The surface this nanobody covers is a stretch of beta strands flanked by helices, with hydrophobic and aromatic side chains across it and charged ones around it. It belongs to a pyridoxamine 5'-phosphate oxidase N-terminal domain-containing protein from a Cloacimonadota bacterium.

Target sequence: MTRELKKEIWSYFKDTNIVYLATSANNKPAVRPVTLIFHQDRFFIATGNKDAKIKQIKINNNIEFCLSISDGKNGGYIRGFGQAIFNEDIPTKKEIMDVFEYIKHFWKEPDDPGYILLEIKLAEIEYMKIGKMFARREKI

Starting nanobody: DVQLVESGGGLVQPGGSLRLSCAASESILSNWLLAWYRQGPGEQRELVAVIDADGSTAYADSVKGRFTISRDNAKNMVYLLMSNLRPEDTAVYYCNRGRKAPWGQGTQVTVSS

Folding the sequences together gives this model.
Amino acid sequence: MTRELKKEIWSYFKDTNIVYLATSANNKPAVRPVTLIFHQDRFFIATGNKDAKIKQIKINNNIEFCLSISDGKNGGYIRGFGQAIFNEDIPTKKEIMDVFEYIKHFWKEPDDPGYILLEIKLAEIEYMKIGKMFARREKI
Amino acid sequence: DVQLVESGGGLVQPGGSLRLSCAASESILSNWLLAWYRQGPGEQRELVAVIDADGSTAYADSVKGRFTISRDNAKNMVYLLMSNLRPEDTAVYYCNRGRKAPWGQGTQVTVSS
């Protein structure tokens, strides 16, 4: 993927984003909306340790997310493919919690066992540019 | 950057109730993470309630049990229902998506006899 194309695609990600996250475990797919955090060119999801997606990701950490994009008239999307990694580094969990303060209302401390920080490591994306009929697949 | 517009504030007596509303000017709010903040006179802005993409909610200790955040996807609205209001709830209230998102004008809530 060219630097110019990556800059274009990455520009659609805000600090927090609504995406639909797909997981799969035991030959069963599942999908749900999640808040995708974009911070310093890294992608994260803060979630509870008892959430169903955590059980699925522990079995199979391959994931896809879909971000809908629009200019108000026409639509497109960005699909990210990769792996969800459990980021257990307390300084990182603290930084995400401090920067995205809403997390502190769900879990009070970065070492709270209920607080899971997933890091999404992208390997590939599919980009349907707004108003286009064909998507592009690009390796990262 | 979508502008969010707050409304529903006003003057209310202690123990009263108000419902604040948050609307996007040009976008759909369905499943968005949204938070209500408030800033009292001479105080720093504080987060009081949040609703996440999966509908889960959390509250500041100072408002827990009295405030309820909710989402109506059919009306494209997020609400803050405030009950049993106290003078210390007097503030400008804002809804926002995150730390870098632009702040709206807010809506004034004044709790006074």

Nothing here is measured in a lab: structures and outcomes alike are computed. Numbering runs sequentially along each chain, without an antibody scheme.

In the starting design, the binder's CDR1 loop lies against target Ile18, Tyr20 and Pro33. CDR2 spans target Pro33 to Thr35 and the helical Tyr102, His105 and Phe106, while CDR3 meets target Asp15, Thr16 and Val99. Each step is built on and compared with the best design so far, called the reference.

## Step 1: Tyr59Phe

Per the model, binding moves downward after Tyr59Phe. Both versions of this CDR2 residue only graze target His105, so the contacts do not explain why the hydroxyl matters.

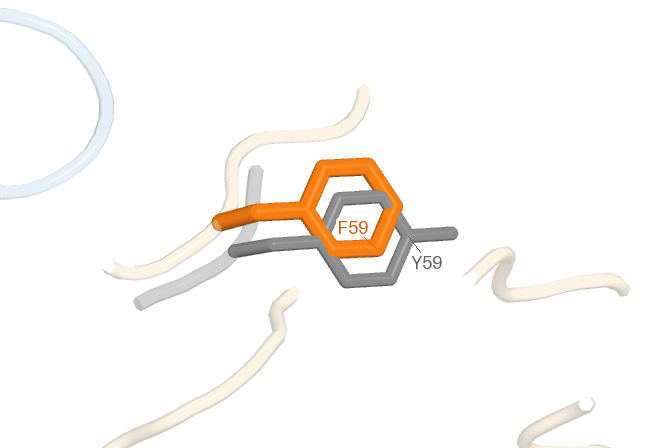
Tyr59Phe, with the old side chain gray and the new one orange; target residues, blue in the close-ups, are too distant to appear here. Dashes in these pictures mark polar contacts in a single prediction; the discussion ignores those that don't recur across predictions.

## Step 2: Arg97Asn

Introducing Arg97Asn into CDR3 decreases predicted affinity. A backbone hydrogen bond to target Thr16 fades to a marginal touch, and binder Asn31 loses target Ile18. The side chain may influence how the loop's backbone sits.

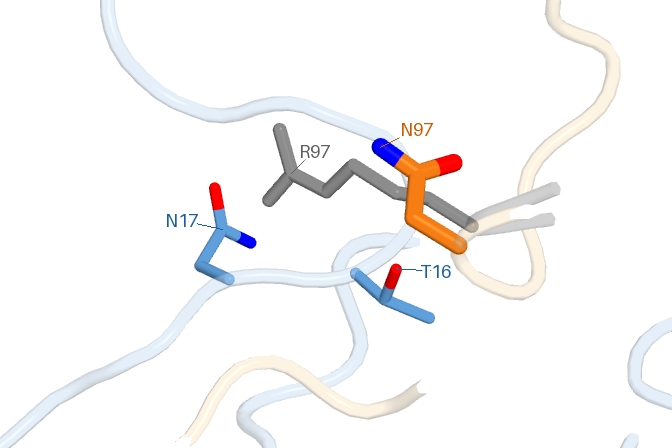
Arg97Asn beside target Thr16 and Asn17.

## Step 3: Thr57Trp

With Thr57Trp in place, predicted binding falls sharply. The CDR2 threonine just brushes target Phe106, and with tryptophan the model cannot place the binder reliably. The large ring may be hard to accommodate.

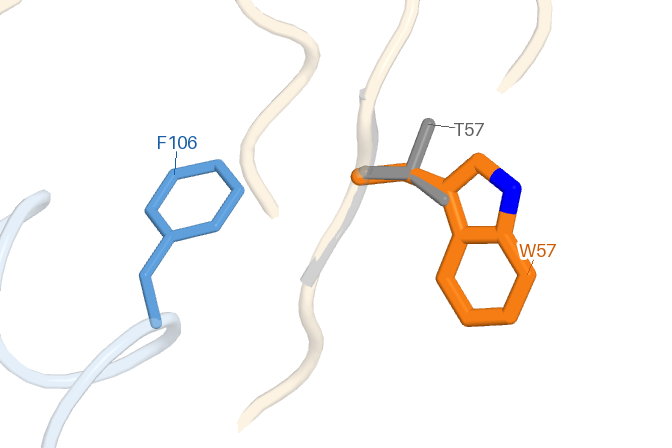
Thr57Trp near target Phe106.

## Step 4: Ala53Ser

The sequence containing Ala53Ser is predicted to bind far more loosely. In CDR2, Ala53 nestles against target Pro33 and Val34, whereas the variant has no dependable pose. Serine adds only a hydroxyl, which suggests a snug, nonpolar spot.

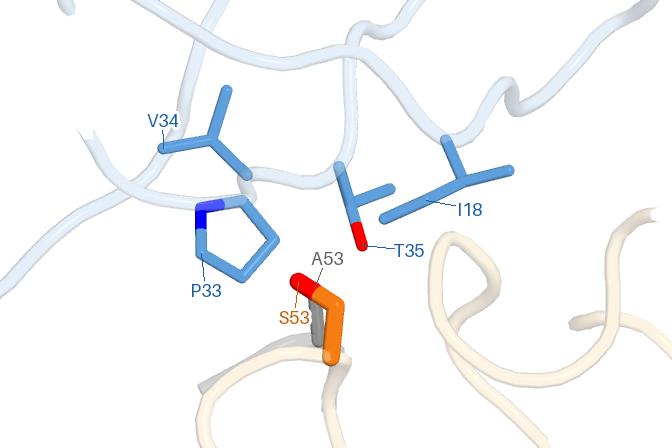
Ala53Ser overlaid on the reference pose, with target Ile18, Pro33, Val34 and Thr35.

## Step 5: Leu33Ala/Ala53Met/Thr57Ile/Lys100Phe

Modelled binding moves steeply downward after Leu33Ala/Ala53Met/Thr57Ile/Lys100Phe. The set trims the leucine resting on target Thr35 and Tyr102, enlarges binder positions 53 and 57, and removes a positive charge beside target Asp15. No clear pose emerges, and the blame cannot be divided.

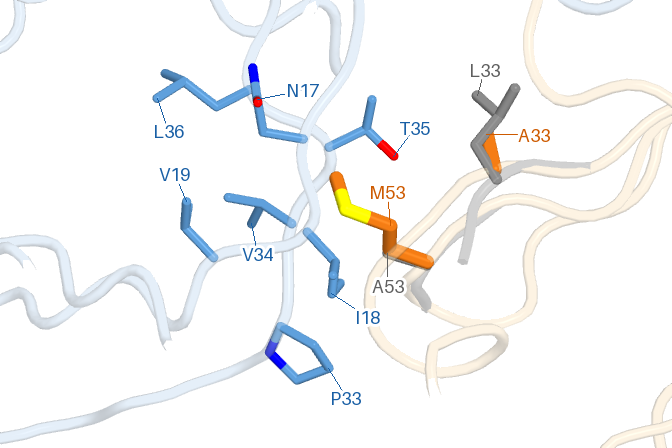
Ala53Met and Leu33Ala overlaid on the reference pose, with target residues including Ile18, Pro33 and Thr35.

## Step 6: Ile28Thr/Trp32Tyr/Ser56Asn

Introducing Ile28Thr/Trp32Tyr/Ser56Asn greatly decreases predicted affinity. In the reference, binder Ile28 has no steady partner, Trp32 leans on target Ile18, and Ser56 skims target Phe106. The variant's placement is too uncertain to show what gives way.

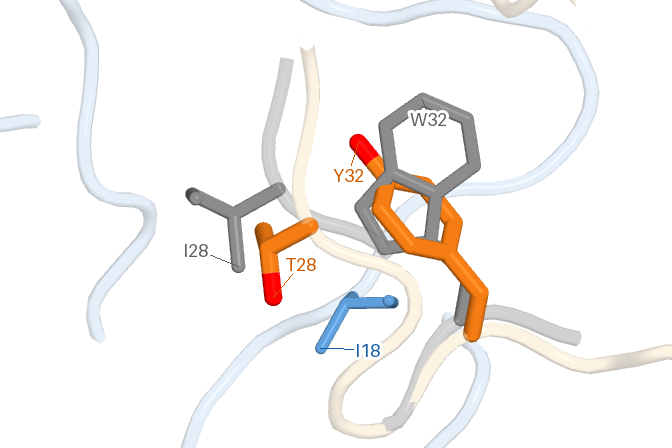
Trp32Tyr and Ile28Thr, with target Ile18.

## Step 7: Asp54Glu/Ser56Asn/Thr57Val/Lys100Asn

With Asp54Glu/Ser56Asn/Thr57Val/Lys100Asn in place, predicted binding rises, and this variant replaces the starting design as the reference. In CDR2, the longer Glu54 reaches a salt bridge with target Lys53, though it remains near the like charge of target Asp51. Binder Asn56 now sits against target Phe106, which Val57 only grazes.

In CDR3, Asn100 hydrogen bonds to target Asp15, and Arg99 settles against that aspartate too. Binder Leu33 gains target Thr16, while binder Asp52 loses its hydrogen bond to target Thr35. Better charge pairing may contribute, but no substitution is isolated.

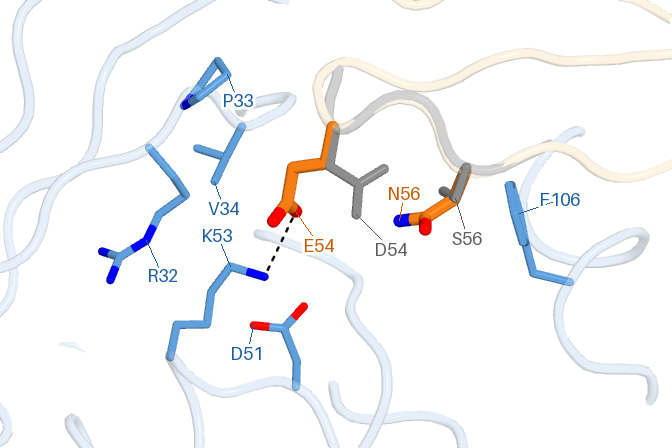
Asp54Glu and Ser56Asn, with target residues including Arg32, Asp51, Lys53 and Phe106.

## Step 8: Leu33Ile/Val57Trp/Arg99Tyr

The sequence containing Leu33Ile/Val57Trp/Arg99Tyr is expected to bind much more loosely. Tyrosine cannot reproduce binder Arg99's salt bridge with target Asp15, and isoleucine reshapes the side chain lying on target Thr16, Thr35 and Tyr102. The pose is unresolved, and tryptophan at binder position 57, harmful alone in step 3, could be enough to explain that.

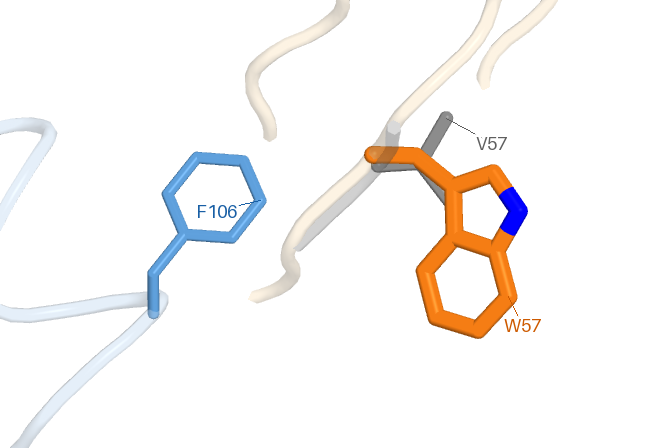
Val57Trp overlaid on the reference pose, near target Phe106.

## Step 9: Leu33Val/Arg97Gln/Arg99Gly

Per the model, binding drops a long way after Leu33Val/Arg97Gln/Arg99Gly. Binder Arg97 has only glancing contacts to lose, but valine shortens the well-packed Leu33, and glycine deletes the side chain that meets target Asp15, Val99 and Phe100. Those losses may be why no convincing complex forms.

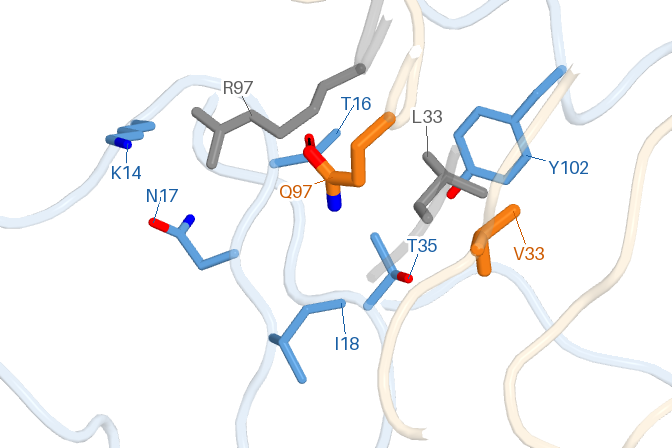
Leu33Val and Arg97Gln, with target residues including Lys14, Thr16, Thr35 and Tyr102.

## Step 10: Trp32Tyr

Introducing Trp32Tyr into CDR1 decreases predicted affinity. Tyrosine still rests on target Ile18, but neighboring binder Leu33 loses target Thr16. The smaller ring may let the loop shift.

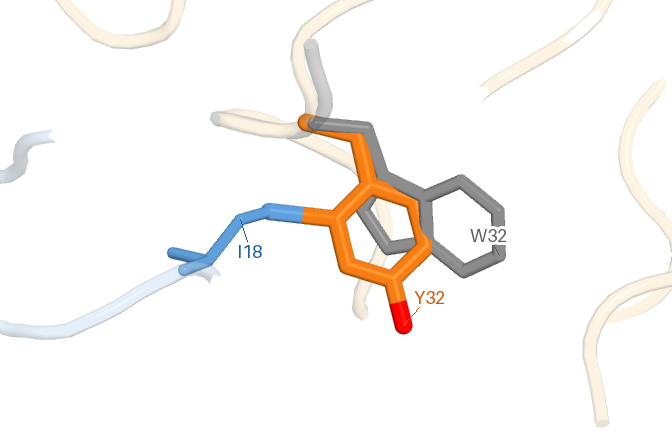
Trp32Tyr beside target Ile18.

## Step 11: Leu33Ile/Val50Thr/Arg97Lys

With Leu33Ile/Val50Thr/Arg97Lys in place, computed binding falls steeply, and the pose becomes unreliable. These look like conservative swaps. However, threonine puts a hydroxyl where binder Val50 meets the rings of target Tyr102 and Phe106, and isoleucine moves a branch point beside that same tyrosine. Either could disturb hydrophobic packing.

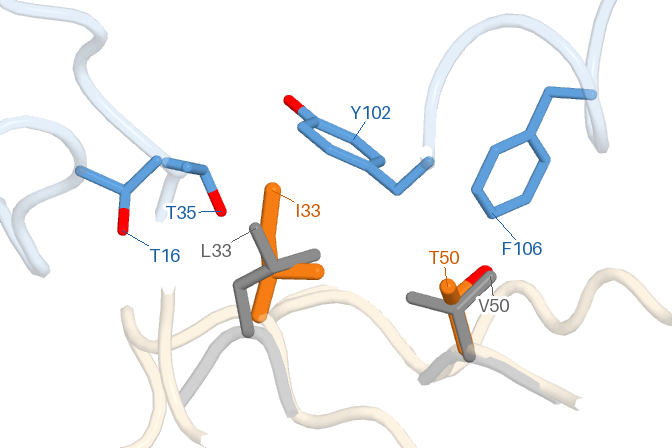
Leu33Ile and Val50Thr overlaid on the reference pose, with target Thr16, Thr35, Tyr102 and Phe106.

## Step 12: Asn31Leu/Trp32Phe/Glu54Ile/Val57Asp

The sequence containing Asn31Leu/Trp32Phe/Glu54Ile/Val57Asp is predicted to bind far more loosely. It removes the side chains that hydrogen bond to target Tyr20 and pair with target Lys53, shrinks the ring on target Ile18, and puts a charge near target Phe106. Without a trustworthy pose, the cause stays open.

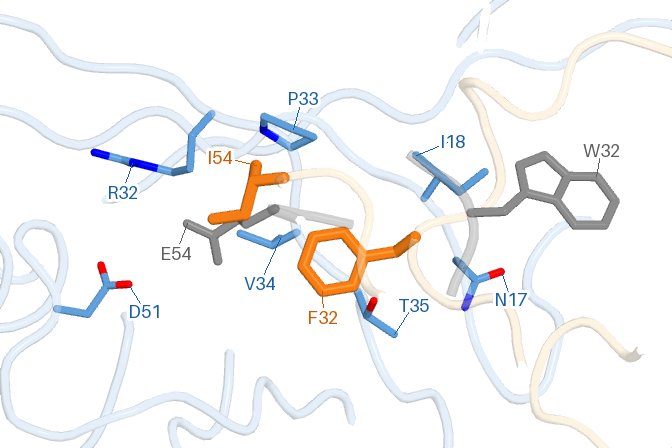
Glu54Ile and Trp32Phe overlaid on the reference pose, with target residues including Ile18, Arg32 and Asp51.

## Step 13: Val57Thr/Arg99Lys/Asn100Thr

Modelled binding moves sharply downward after Val57Thr/Arg99Lys/Asn100Thr. Binder Lys99 keeps target Val99 but loses target Phe100 and the salt bridge to target Asp15. Binder Thr100 drops the hydrogen bond to that aspartate, while position 57 still skims target Phe106. Target Thr16 loses binder Leu33 and regains its bond to binder Arg97.

Letting go of target Asp15 is a likely cost, and positive charge alone seems a poor stand-in for arginine's longer reach and forked tip.

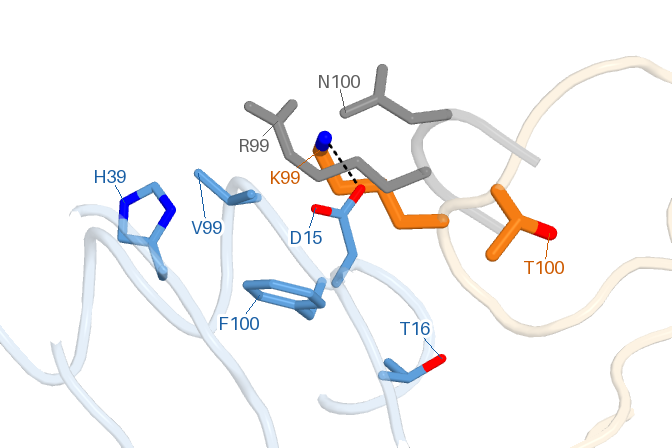
Arg99Lys and Asn100Thr, with target residues including Asp15, Thr16, Val99 and Phe100.

## Step 14: Asn31Phe/Trp32Tyr/Gly98Val

Introducing Asn31Phe/Trp32Tyr/Gly98Val increases predicted affinity, and all three join the reference. Where the CDR3 glycine had no lasting contact, Val98 presses on target Tyr102 and makes a backbone hydrogen bond to target Thr16. Binder Arg99 adds a hydrogen bond to the backbone of target Val99.

In CDR1, Phe31 stays on target Pro33 but gives up the bond to target Tyr20, and Tyr32 stays on target Ile18. Binder Asn100 loses its bond to target Asp15, and binder Asp52 eases off target Phe106. Since Trp32Tyr alone is unfavorable, the gain probably involves one or both of its companions.

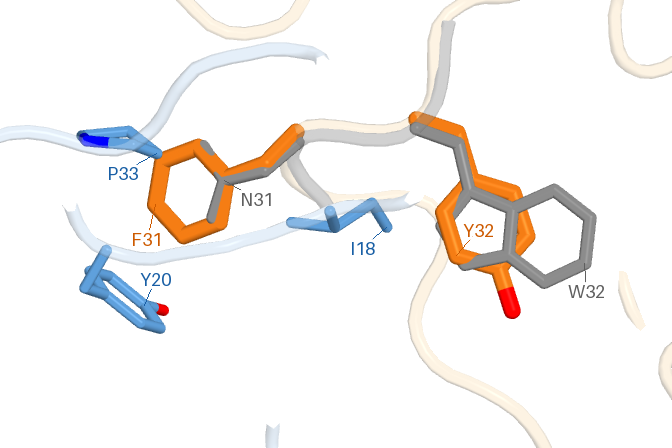
Asn31Phe and Trp32Tyr, with target Ile18, Tyr20 and Pro33.

## Step 15: Glu54Ile

With Glu54Ile in place, predicted binding falls heavily, leaving no credible pose. The glutamate lies along target Arg32 and pairs with target Lys53. Those interactions appear to outweigh any repulsion from target Asp51, and a branched hydrophobe probably suits this charged patch poorly.

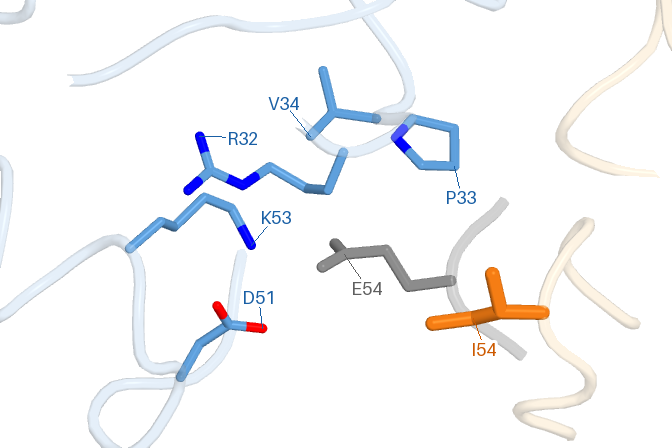
Glu54Ile among target Arg32, Pro33, Val34, Asp51 and Lys53.

## Step 16: Ile28Thr

The sequence containing Ile28Thr is predicted to bind more tightly and becomes the reference. Neither residue at this CDR1 position touches the target consistently, so contacts offer no explanation. An indirect effect on loop shape is possible.

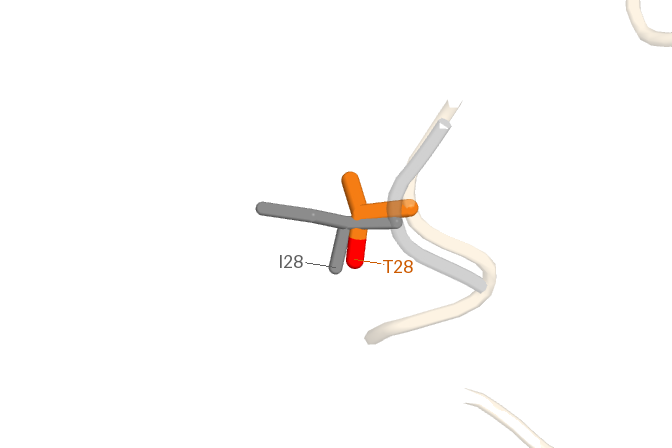
Ile28Thr, with no target residue near enough to draw.

## Step 17: Leu33Val/Asn56Met/Tyr59Leu/Val98Leu

Per the model, binding moves far downward after Leu33Val/Asn56Met/Tyr59Leu/Val98Leu. Binder Val33 and Leu98 both keep target Tyr102, but their packing and backbone hydrogen bond, respectively, with target Thr16 disappear. Binder Leu59 loses touch with target His105, and the salt bridge between binder Asp1 and target Lys14 breaks. Binder Met56 reaches target Trp107 as well as Phe106, apparently too little to compensate.

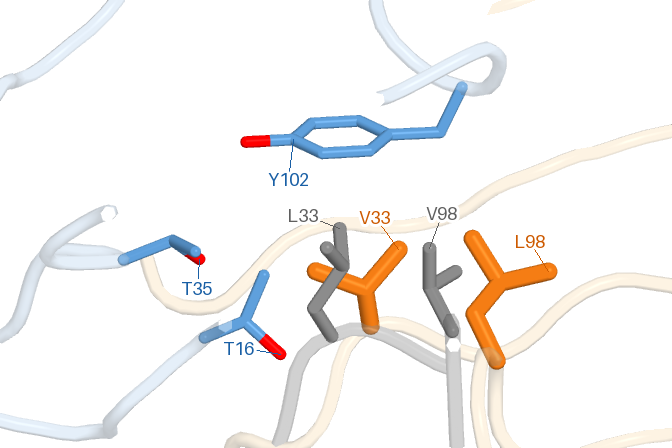
Leu33Val and Val98Leu, with target Thr16, Thr35 and Tyr102.

## Step 18: Asp52Lys/Ala53Leu/Arg99Ser

Introducing Asp52Lys/Ala53Leu/Arg99Ser greatly decreases predicted affinity. The set reverses a charge near target Phe106, adds bulk against target Pro33 and Val34, and removes the arginine paired with target Asp15. The model finds no firm placement, and any of the three could be responsible.

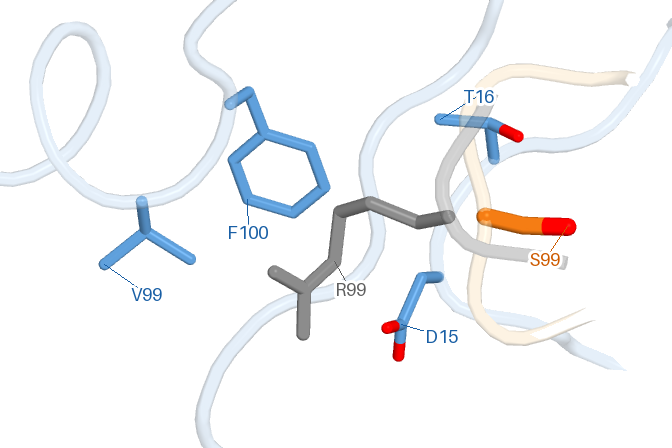
Arg99Ser overlaid on the reference pose, with target Asp15, Thr16, Val99 and Phe100.

## The resulting design

The best design is the one from step 16, carrying Ile28Thr/Asn31Phe/Trp32Tyr/Asp54Glu/Ser56Asn/Thr57Val/Gly98Val/Lys100Asn. Its predicted binding is far better than the starting design's, and its interface is modelled with confidence. It includes all three substitutions that fail together in step 6, a reminder that their effects depend on the surrounding sequence.

Final nanobody: DVQLVESGGGLVQPGGSLRLSCAASESTLSFYLLAWYRQGPGEQRELVAVIDAEGNVAYADSVKGRFTISRDNAKNMVYLLMSNLRPEDTAVYYCNRVRNAPWGQGTQVTVSS

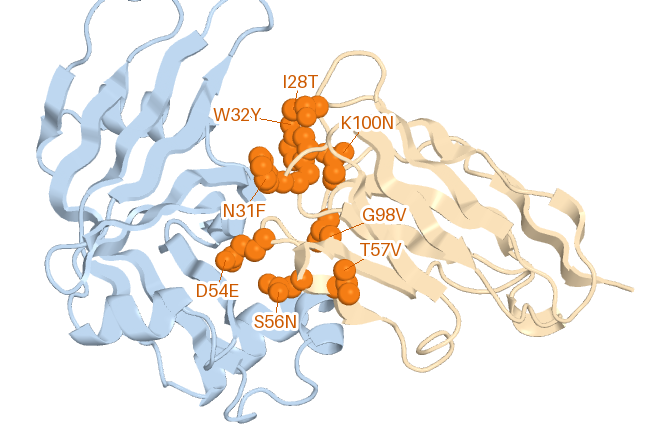
The final complex, with the target pale blue, the binder pale orange and side chains that differ from the start as orange spheres.

## What this target wants

The predictions favor a closely fitted nonpolar center. Binder Leu33, Val50 and Val98 gather around target Tyr102, with Leu33 and the backbone at position 98 also holding target Thr16. Small Ala53 fits against target Pro33 and Val34. Aromatics at binder positions 31 and 32 cover target Pro33 and Ile18, and binder Asn56 meets target Phe106, although these choices arrive in groups.

Around that center, the predictions favor long charged side chains: binder Glu54 for target Lys53, and binder Arg99 for target Asp15. The framework adds salt bridges from Asp1 and Asp61 to target Lys14 and Lys108, respectively. Binder Thr28, Tyr59 and Arg97 are also preferred over the alternatives compared singly, despite little direct packing.

On the binder, the model argues against a hydroxyl at position 53, isoleucine at 54 and tryptophan at 57. Every variant replacing Leu33 or Arg99 also fares far worse, always alongside other substitutions, so the predictions favor keeping both.